We started with a 124-residue nanobody against the uncharacterized protein MG010 from Mycoplasma genitalium. How it sat on the target was unclear, because the prediction offered no reliable placement. All the structures and binding changes here came from computational modelling of the interface, and none was measured.

The target sequence: MDVRTERLNELFFVYHKNLKNQSKSKYSRAVNYLKRRGFNLQDFLKVGGGVGYLQNKEWLNLPLYSFDGNLIGFLNRKVSYKKEFLYTPFNKPPSKSEAFVGLRELVIKDNSIYLVEGDFDWLAFRKAGILNSLPLCGLTISNQQVQWLKQKKIKKIFICFDNDLAGKNGAKNLKEYLTKQGFITKVIEIKAAAKDWNDLFLLNNSNWSAVLTNQLLF

The starting nanobody: EVQLVESGGGLVQPGGSLRLSCAASGFTFSNYGMSWVRQAPGKGLEWIGRIFISGSTYYNPSLESLVTISRDNSKNTLYLQMNSLRAEDTATYYCARVNPLWLFDDPLDDLDVWGQGTTVTVSS

Predicted complex (target, then binder):
């Protein structure tokens, strides 16, 4: 095992342990932040989630794995009301084009995938039992990501982006591109006033699985 | 409050052995990687090696046959065992904590907390 891989695994262990052992750490802001977004600790721990300090602030971490299954870095979400993300390590950031967040937790069903925009939208899908979902952490997909989906025999792609102008335009562009790549593609828009899937989840926390299932129906 | 204190340096004859210790305080020792670094008189810093949280070790290839890094998490202590010492091993030896936030090409740049050092003199 090379030094870089051992360093990244060490960081993963620290971040994950920090979140798991919250009674021994001062990460109460991160735990409360997850609760306010509708998630319990296990929702984040199940997907390899952790917490650490970056620039003297608390950040929630998700591991990023390459298509070969190697840990290549982290997606970090700042514990704050304003969305702010960082890819680490800073000096050698992982390439988004060569990975997916949540790749190790993916359970393919019906040769299909739900693509969501953000990490918390993805967690909301998973909490409802939609385990064939991945966050793009953006509005575009790389050629390497497309080839990986083909390698996994994916035939159908559901594009489930945010309910704003950027998300709607991104979904239309992505649908066109993925259709030309040979996928059966469909855009699923949020049928409510919510800004994104995590916000819809918060509005419907007690019956989320039923609400999401209805949203995904035609 | 985060402190690293090295000990065990001194005068040793060529061919001899020496074990250096580094006492850590003010942080959860078992959650960090640790390194040893040395600086010979009039020279730059030379990275010796590191020990990971897992207990795995990785050494500067030029020193790998001469050194062994170990840790005792129950005592918050890092160790450096040196054998078959030569005059060129005369240096100040530092322990340092690995920065969990960055991966640099130079392992010296990964180190965020340093001890004051302990001096080893190899002389007949």
């Amino acid at each position: 095992m090379d030094v870089r891989t051992e360093r990244l695994n060490e960081l993963f262990f620290v971040y994950h342990k920090n979140l798991k052992n919250q009674s021994k750490s001062k990460y109460s802001r991160a735990v409360n932040y997850l609760k306010r977004r509708g998630f319990n600790l296990q929702d984040f721990l199940k997907v390899g989630g952790g917490v650490g300090y970056l620039q003297n602030k608390e950040w929630l971490n998700l591991p990023l794995y390459s298509f070969d299954g190697n840990l290549i870095g982290f997606l970090n979400r700042k514990v704050s009301y304003k969305k702010e993300f960082l890819y680490t390590p800073f000096n050698k950031p992982p390439s988004k084009s060569e990975a997916f967040v949540g790749l190790r937790e993916l359970v393919i069903k019906d040769n299909s995938i739900y693509l969501v925009e953000g990490d918390f939208d993805w967690l909301a899908f998973r909490k409802a039992g939609i385990l064939n979902s991945l966050p793009l952490c953006g509005l575009t997909i790389s050629n390497q990501q497309v080839q990986w989906l083909k390698q996994k025999k994916i035939k159908k792609i559901f594009i489930c982006f945010d309910n704003d102008l950027a998300g709607k335009n991104g979904a239309k562009n992505l649908k066109e591109y993925l259709t030309k790549q040979g996928f059966i593609t469909k855009v699923i828009e949020i049928k409510a006033a919510a800004k994104d899937w995590n916000d819809l989840f918060l509005l419907n926390n007690s019956n989320w699985s039923a609400v999401l299932t209805n949203q995904l129906l035609f | 409050e985060v402190q690293l204190v090295e000990s065990g340096g001194g005068l040793v004859q060529p061919g001899g052995s020496l074990r250096l210790s580094c006492a850590a305080s003010g942080f959860t020792f078992s959650n960090y990687g640790m390194s040893w670094v040395r600086q010979a008189p009039g020279k730059g810093l030379e990275w010796i090696g590191r020990i990971f949280i897992s207990g795995s070790t990785y050494y500067n290839p030029s020193l790998e046959s001469l050194v062994t890094i170990s840790r005792d998490n129950s005592k918050n202590t890092l160790y450096l065992q040196m054998n078959s010492l030569r005059a060129e091993d005369t240096a100040t030896y530092y322990c340092a904590r690995v920065n969990p936030l960055w991966l640099f090409d130079d392992p010296l740049d990964d180190l965020d907390v340093w001890g004051q050092g302990t001096t080893v003199t190899v002389s007949s």

Residues were numbered sequentially along each chain, without an antibody numbering scheme. Each trial made one substitution in the current lead, the best design up to that point, and was judged against it.

## Trial 1: Gly33Arg

Gly33Arg in the binder's CDR1, compared with the starting design, produced looser predicted binding. It put a long, positive side chain where there had been none. Neither version could be placed reliably, so contacts offered no explanation, and glycine stayed.

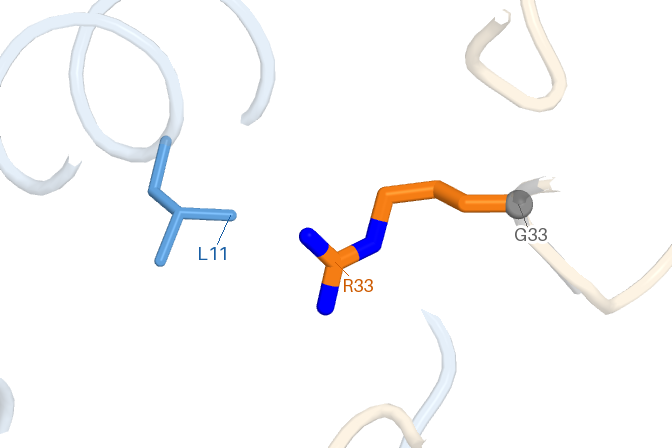
Gly33Arg near target Leu11, with the old binder laid onto the new pose, the old residue in gray, the new in orange and the target's in blue. Each close-up shows one of several predicted models, with close polar atoms joined by dashes; the text counts only contacts that most of the models share.

## Trial 2: Tyr58Ala

The predicted consequence of Tyr58Ala, in CDR2, was slightly weakened binding. An aromatic side chain shrank to a methyl group, but with both poses uncertain, we could not tell what the ring had been doing. The starting design remained the current lead.

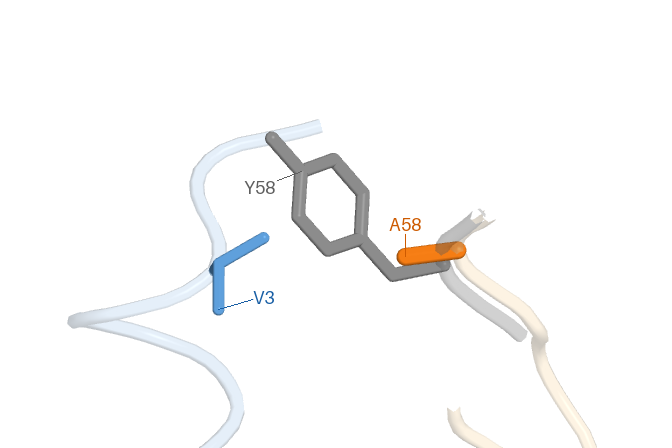
Tyr58Ala, shown with target Val3.

## Trial 3: Ile53Arg

Ile53Arg, also in CDR2, was expected to raise affinity for the target. Where the isoleucine version had no dependable pose, this one settled against the target's N-terminal helical stretch. The arginine made a backbone hydrogen bond to target Glu10 and lay against both Glu10 and Phe13.

Why might arginine have suited that spot? Its long stem can rest on an aromatic ring while its positive tip complements a nearby acid, although no salt bridge appeared here. Arg53 was carried forward.

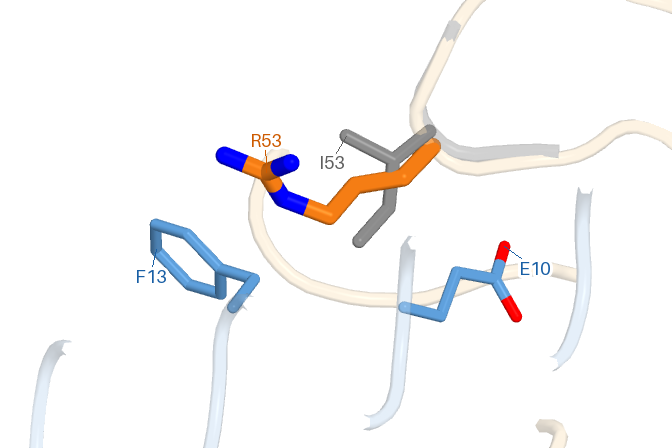
Ile53Arg with target Glu10 and Phe13, the old binder laid onto the new pose.

## Trial 4: Arg50Trp

Next, Arg50Trp in CDR2 was expected to weaken the complex. The binder's arginine had rested against target Arg7, bringing like charges together, so you might have thought it worth replacing. With tryptophan, however, the nanobody no longer had a clear placement. Perhaps the broad, rigid ring could not fit where a flexible chain had. Arg50 stayed.

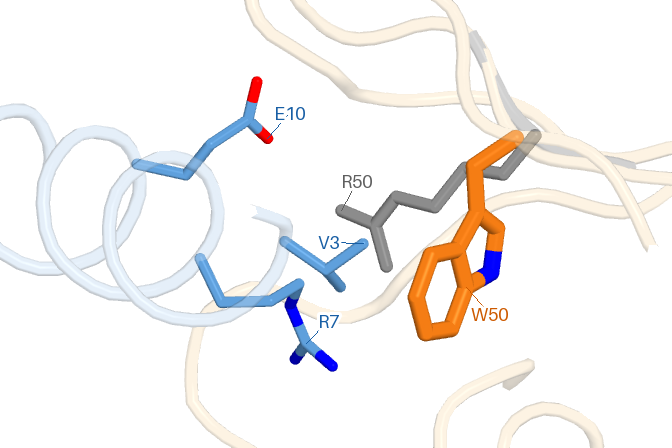
Arg50Trp among target Val3, Arg7 and Glu10.

## Trial 5: Ser56Lys

Ser56Lys in CDR2, compared with the current lead, produced slightly tighter modelled binding. Serine had touched target Glu6 and hydrogen-bonded to it. Lysine kept the contact, exchanged the hydrogen bond for a salt bridge and reached target Met1, which binder Phe52 now met too. The gain may have been small because one polar interaction replaced another. Lys56 joined the current lead.

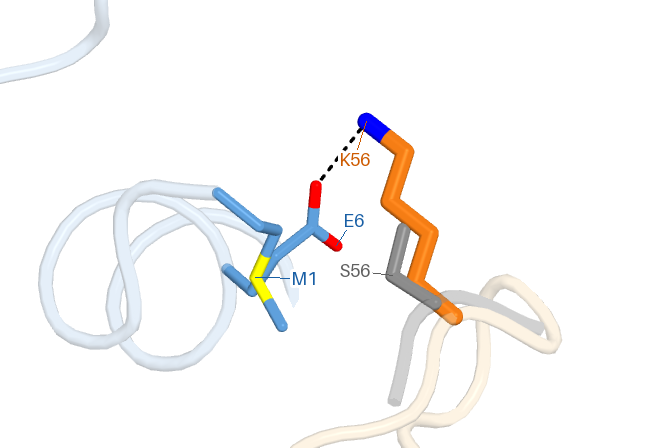
Ser56Lys beside target Met1 and Glu6.

## Trial 6: Asp110Tyr

The computed consequence of Asp110Tyr, in CDR3, was greatly weakened binding. Aspartate had sat against target Arg7 in a salt bridge, whereas the tyrosine variant gave no trustworthy pose. This substitution removed a charge and added a bulky ring at once, so the trial alone could not separate those effects. It was dropped.

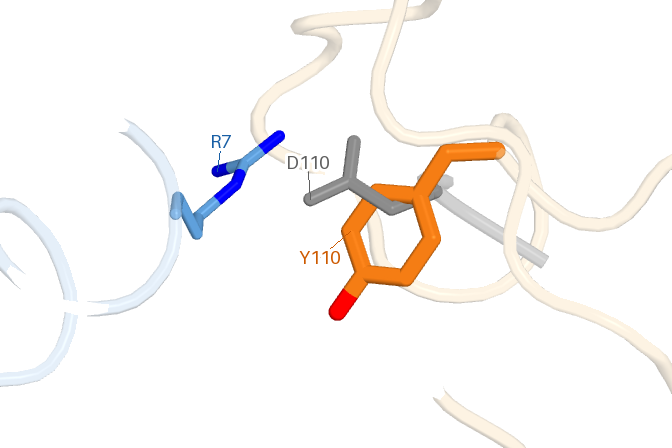
Asp110Tyr, shown with target Arg7.

## Trial 7: Asp110Leu

Asp110Leu, at the same position, was expected to lower affinity. Leucine still touched target Arg7 but could not form the salt bridge. Farther away, binder Phe52, Lys56 and Tyr58 lost their packing against target Met1, while that tyrosine gained hydrogen bonds to the target backbone at Met1 and Asp2. A pure hydrocarbon was plausibly a poor neighbor for arginine's charged end. The current lead stood.

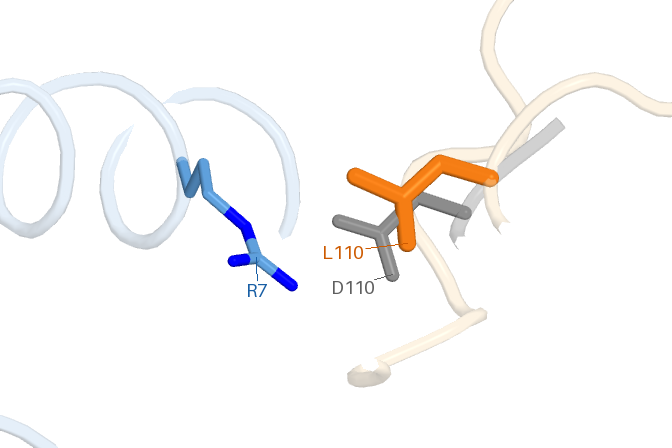
Asp110Leu beside target Arg7.

## Trial 8: Val98Glu

Elsewhere in CDR3, Val98Glu was expected to weaken the complex severely. Valine had only grazed target Arg7, and with glutamate the pose became uncertain. An acid near an arginine sounds attractive, but target Glu10 was in the neighborhood too. Repulsion, or the cost of burying a charge, may have outweighed any attraction. Val98 was retained.

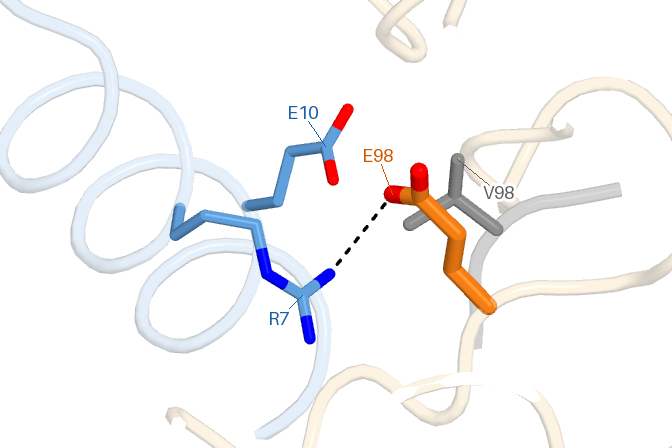
Val98Glu with target Arg7 and Glu10.

## Trial 9: Tyr58Leu

Tyr58Leu in CDR2, set against the current lead, produced looser predicted binding. Leucine contacted target Met1 and Val3, just as tyrosine had, but binder Phe52 lost touch with target Glu10. The branched side chain may have shifted the neighboring packing, though its own contacts did not explain the decline. Tyrosine stayed.

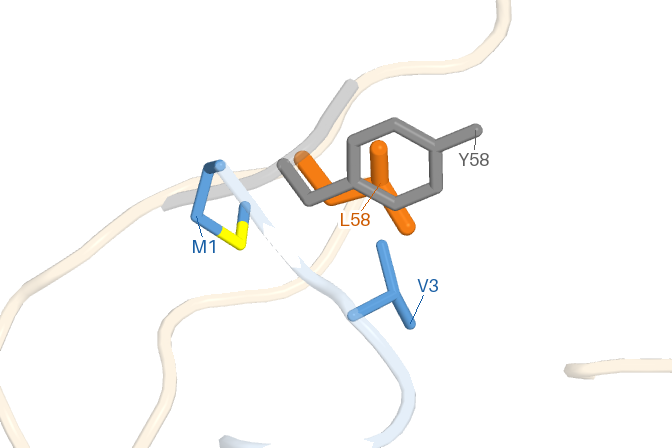
Tyr58Leu next to target Met1 and Val3.

## Trial 10: Gly33Lys

The modelled consequence of Gly33Lys, in CDR1, was much weaker binding. Glycine had made only glancing contact with target Glu10, and the lysine variant could not be placed with confidence. Both long, positive residues tried here had now fared poorly despite the nearby acid, which suggested either too little room or a need for glycine's backbone flexibility. Gly33 was kept.

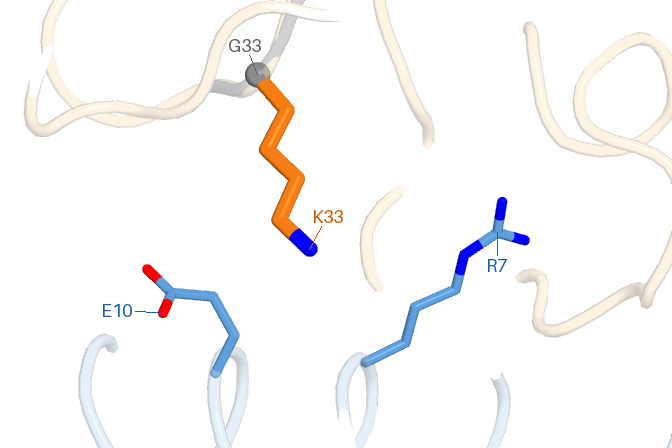
Gly33Lys with target Arg7 and Glu10, the old binder laid onto the new pose.

## Trial 11: Arg50Ala

Arg50Ala in CDR2 was expected to leave affinity essentially intact. It removed both the packing and the like-charge encounter with target Arg7, and alanine found no consistent partner. Binder Arg53 gained a salt bridge to target Glu10, while binder Lys56 lost packing against target Met1 and Glu6. These and other shifts may have cancelled out. The position seemed to tolerate a small residue better than tryptophan, but with no advantage gained, Arg50 stayed.

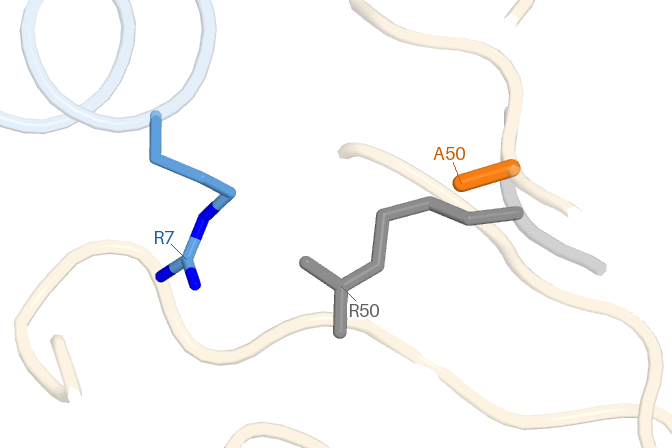
Arg50Ala, shown with target Arg7.

## Trial 12: Asn31Asp

Back in CDR1, Asn31Asp was expected to strengthen the complex. Aspartate has nearly the shape of asparagine, and it preserved the contact with target Phe13 while adding a salt bridge to target Lys17. That new charge pair probably accounted for the gain, even though binder Tyr58 slipped off target Met1. Asp31 was carried forward with Arg53 and Lys56.

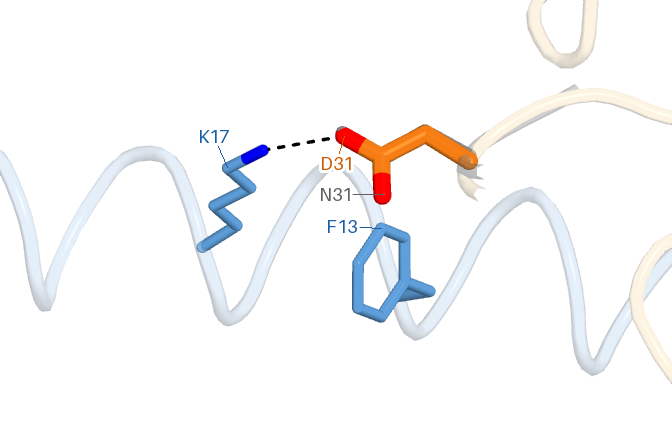
Asn31Asp beside target Phe13 and Lys17.

## Trial 13: Asp110Gln

Asp110Gln in CDR3, compared with the current lead, produced tighter predicted binding. Glutamine stayed against target Arg7 but gave up the salt bridge. Meanwhile, binder Arg50 formed a salt bridge with target Glu10 and binder Leu101 reached target Leu11, although binder Asn99 and Leu103 lost contacts with target Arg7.

So a negative charge here was dispensable. Taken with the tyrosine and leucine trials, this suggested that the position suited a polar side chain of modest bulk, with the gain perhaps arising from the surrounding rearrangement. Gln110 entered the current lead.

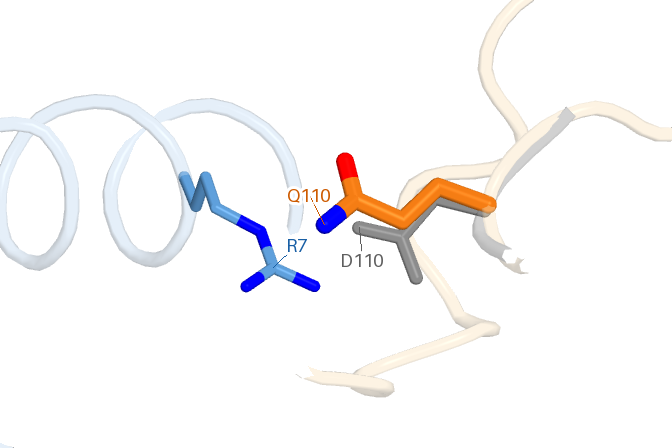
Asp110Gln next to target Arg7.

## Trial 14: Trp102Asn

The predicted consequence of Trp102Asn, in CDR3, was weakened binding. Both residues made a backbone hydrogen bond to target Arg7, so the direct contact did not explain it. Binder Leu101 came away from target Leu11, and a new salt bridge from binder Asp105 to target Lys92 apparently did not compensate. Tryptophan may have helped shape the loop, and it was retained.

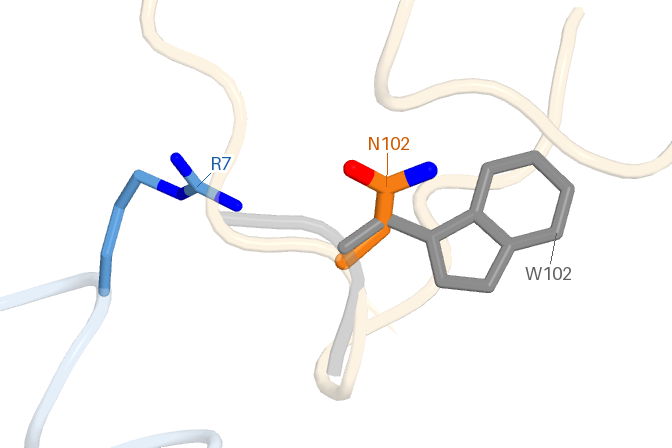
Trp102Asn, shown with target Arg7.

## Trial 15: Tyr58Ala

Tyr58Ala, now tried in the current lead, was expected to leave affinity about where it was. Tyrosine had leaned on target Met1 and Val3, which alanine scarcely reached. Binder Phe52 picked up target Val3, perhaps offsetting that loss, while binder Leu101 and Leu103 let go of target Leu11.

Alanine had cost little in the starting design too, so the ring looked inessential, and leucine's trouble more likely lay in its shape. The substitution was not adopted.

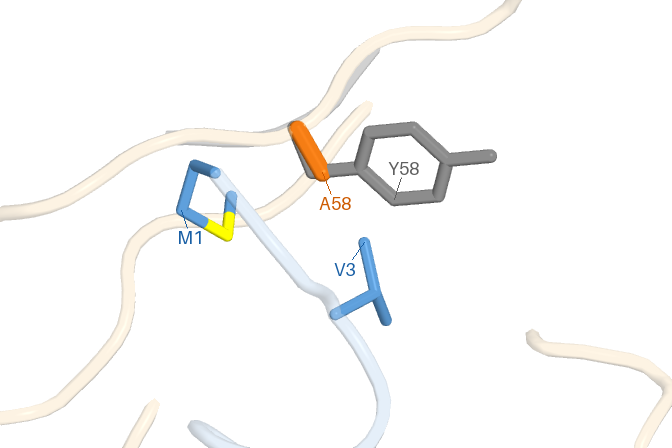
Tyr58Ala with target Met1 and Val3.

## Trial 16: Asp31Glu

In CDR1, Asp31Glu was expected to leave the strength of the complex roughly unchanged. The longer acid kept the contact with target Phe13 and the salt bridge to target Lys17, and also packed against that lysine. Among the shifts elsewhere, binder Lys56 lost its salt bridge to target Glu6. Charge seemed to matter more than length at this position, and Asp31 stayed.

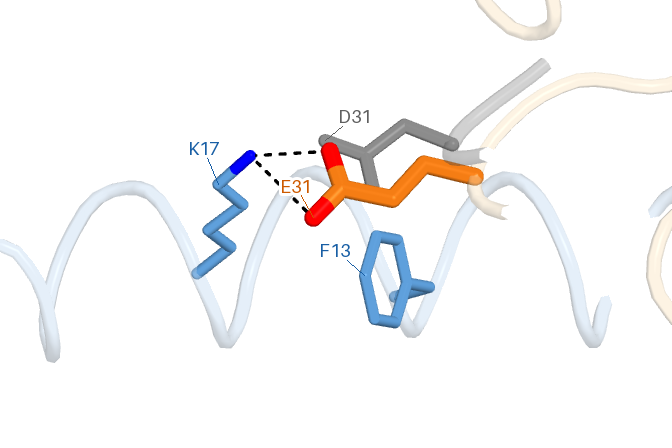
Asp31Glu beside target Phe13 and Lys17.

## Trial 17: Arg53Ile

Arg53Ile, restoring the starting residue in CDR2, was expected to lower affinity sharply. Yet isoleucine kept the backbone hydrogen bond to target Glu10 and the packing against Glu10 and Phe13. Nearby, binder Asp31 lost target Phe13, and binder Phe52 and Lys56 lost target Met1.

These changes did not fully explain so large a drop. Arginine's positive charge near the target's acid may have helped align the whole interface, and Arg53 was kept.

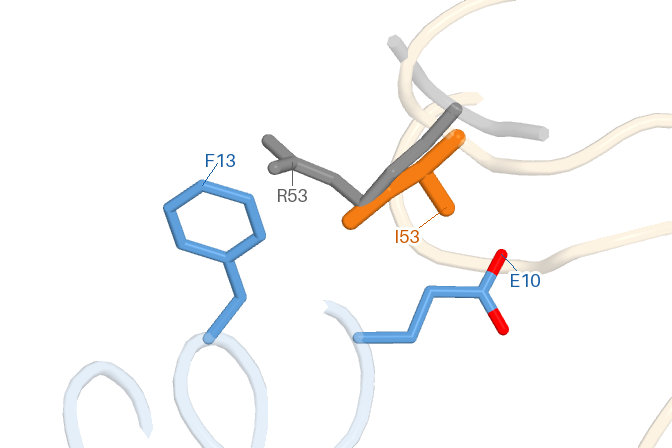
Arg53Ile with target Glu10 and Phe13.

## Trial 18: Asp31Met

Asp31Met in CDR1, compared with the current lead, produced far looser computed binding. Aspartate had touched target Phe13 and paired with target Lys17, whereas methionine left the nanobody without a convincing pose. Since either acid had served and neutral asparagine had done less well, losing the charge pair was a likely contributor. Aspartate remained.

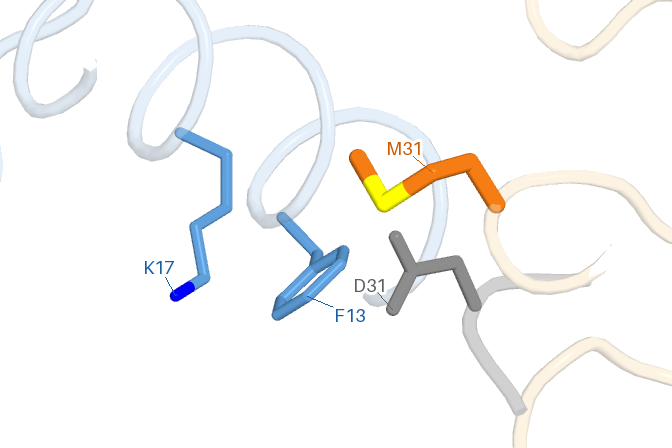
Asp31Met, shown with target Phe13 and Lys17.

## Trial 19: Phe104Ser

The modelled consequence of Phe104Ser, in CDR3, was preserved binding. The backbone hydrogen bond to target Arg7 survived removal of the ring, suggesting that the side chain mattered little. Binder Leu103 lost target Leu11 but gained a backbone hydrogen bond to target Arg7, which also formed a salt bridge with binder Asp105. The current lead kept Phe104.

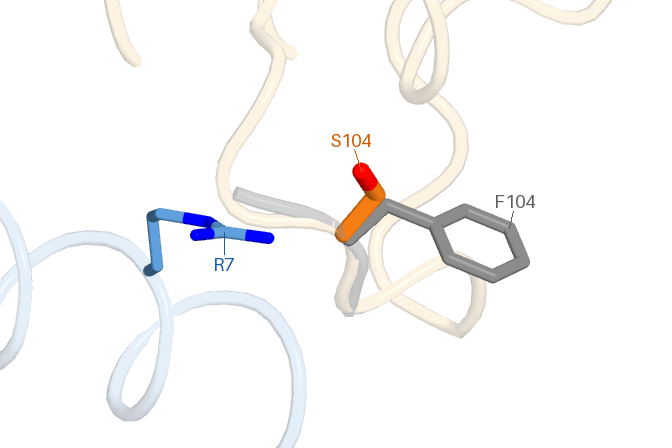
Phe104Ser next to target Arg7.

## The best design and what the target favored

The best of the series was the design from trial 13, carrying Asn31Asp, Ile53Arg, Ser56Lys and Asp110Gln. Its predicted binding was far better than that of the start, although the modelled interface was only moderately certain.

Its sequence: EVQLVESGGGLVQPGGSLRLSCAASGFTFSDYGMSWVRQAPGKGLEWIGRIFRSGKTYYNPSLESLVTISRDNSKNTLYLQMNSLRAEDTATYYCARVNPLWLFDDPLDQLDVWGQGTTVTVSS

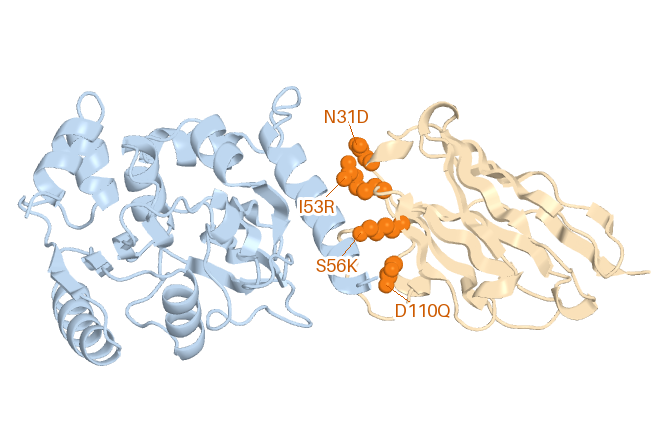
The whole final complex, with the target in pale blue, the binder in pale orange and the side chains that differ from the start as orange spheres.

So what did this target want from a binder? The predictions favored matching the charges along its N-terminal helical stretch. That meant arginine at binder position 53 against target Glu10 and Phe13, an acid at binder position 31 facing target Lys17 and, for a smaller gain, lysine at binder position 56 opposite target Glu6. Beside target Arg7, they preferred neutral, polar glutamine at binder position 110, even over a salt bridge.

Hydrophobic packing filled out the modelled interface, though these binder residues were never varied. Phe52 lay across target Met1, Glu6, Arg7 and Glu10, while binder Pro100, Leu101 and Leu103 together covered target Val14, Leu11 and Pro89. Binder positions 102 and 104 both held target Arg7 through backbone hydrogen bonds, with tryptophan preferred at the former and serine tolerated at the latter.

Within the binder, the predictions argued against long, positive residues at 33, glutamate at 98, tryptophan at 50 and leucine at 58, although alanine was tolerated at those last two. They also disfavored methionine at 31, isoleucine at 53, and leucine or tyrosine at 110, each of which put a largely hydrophobic side chain where a polar one had faced a charge on the target.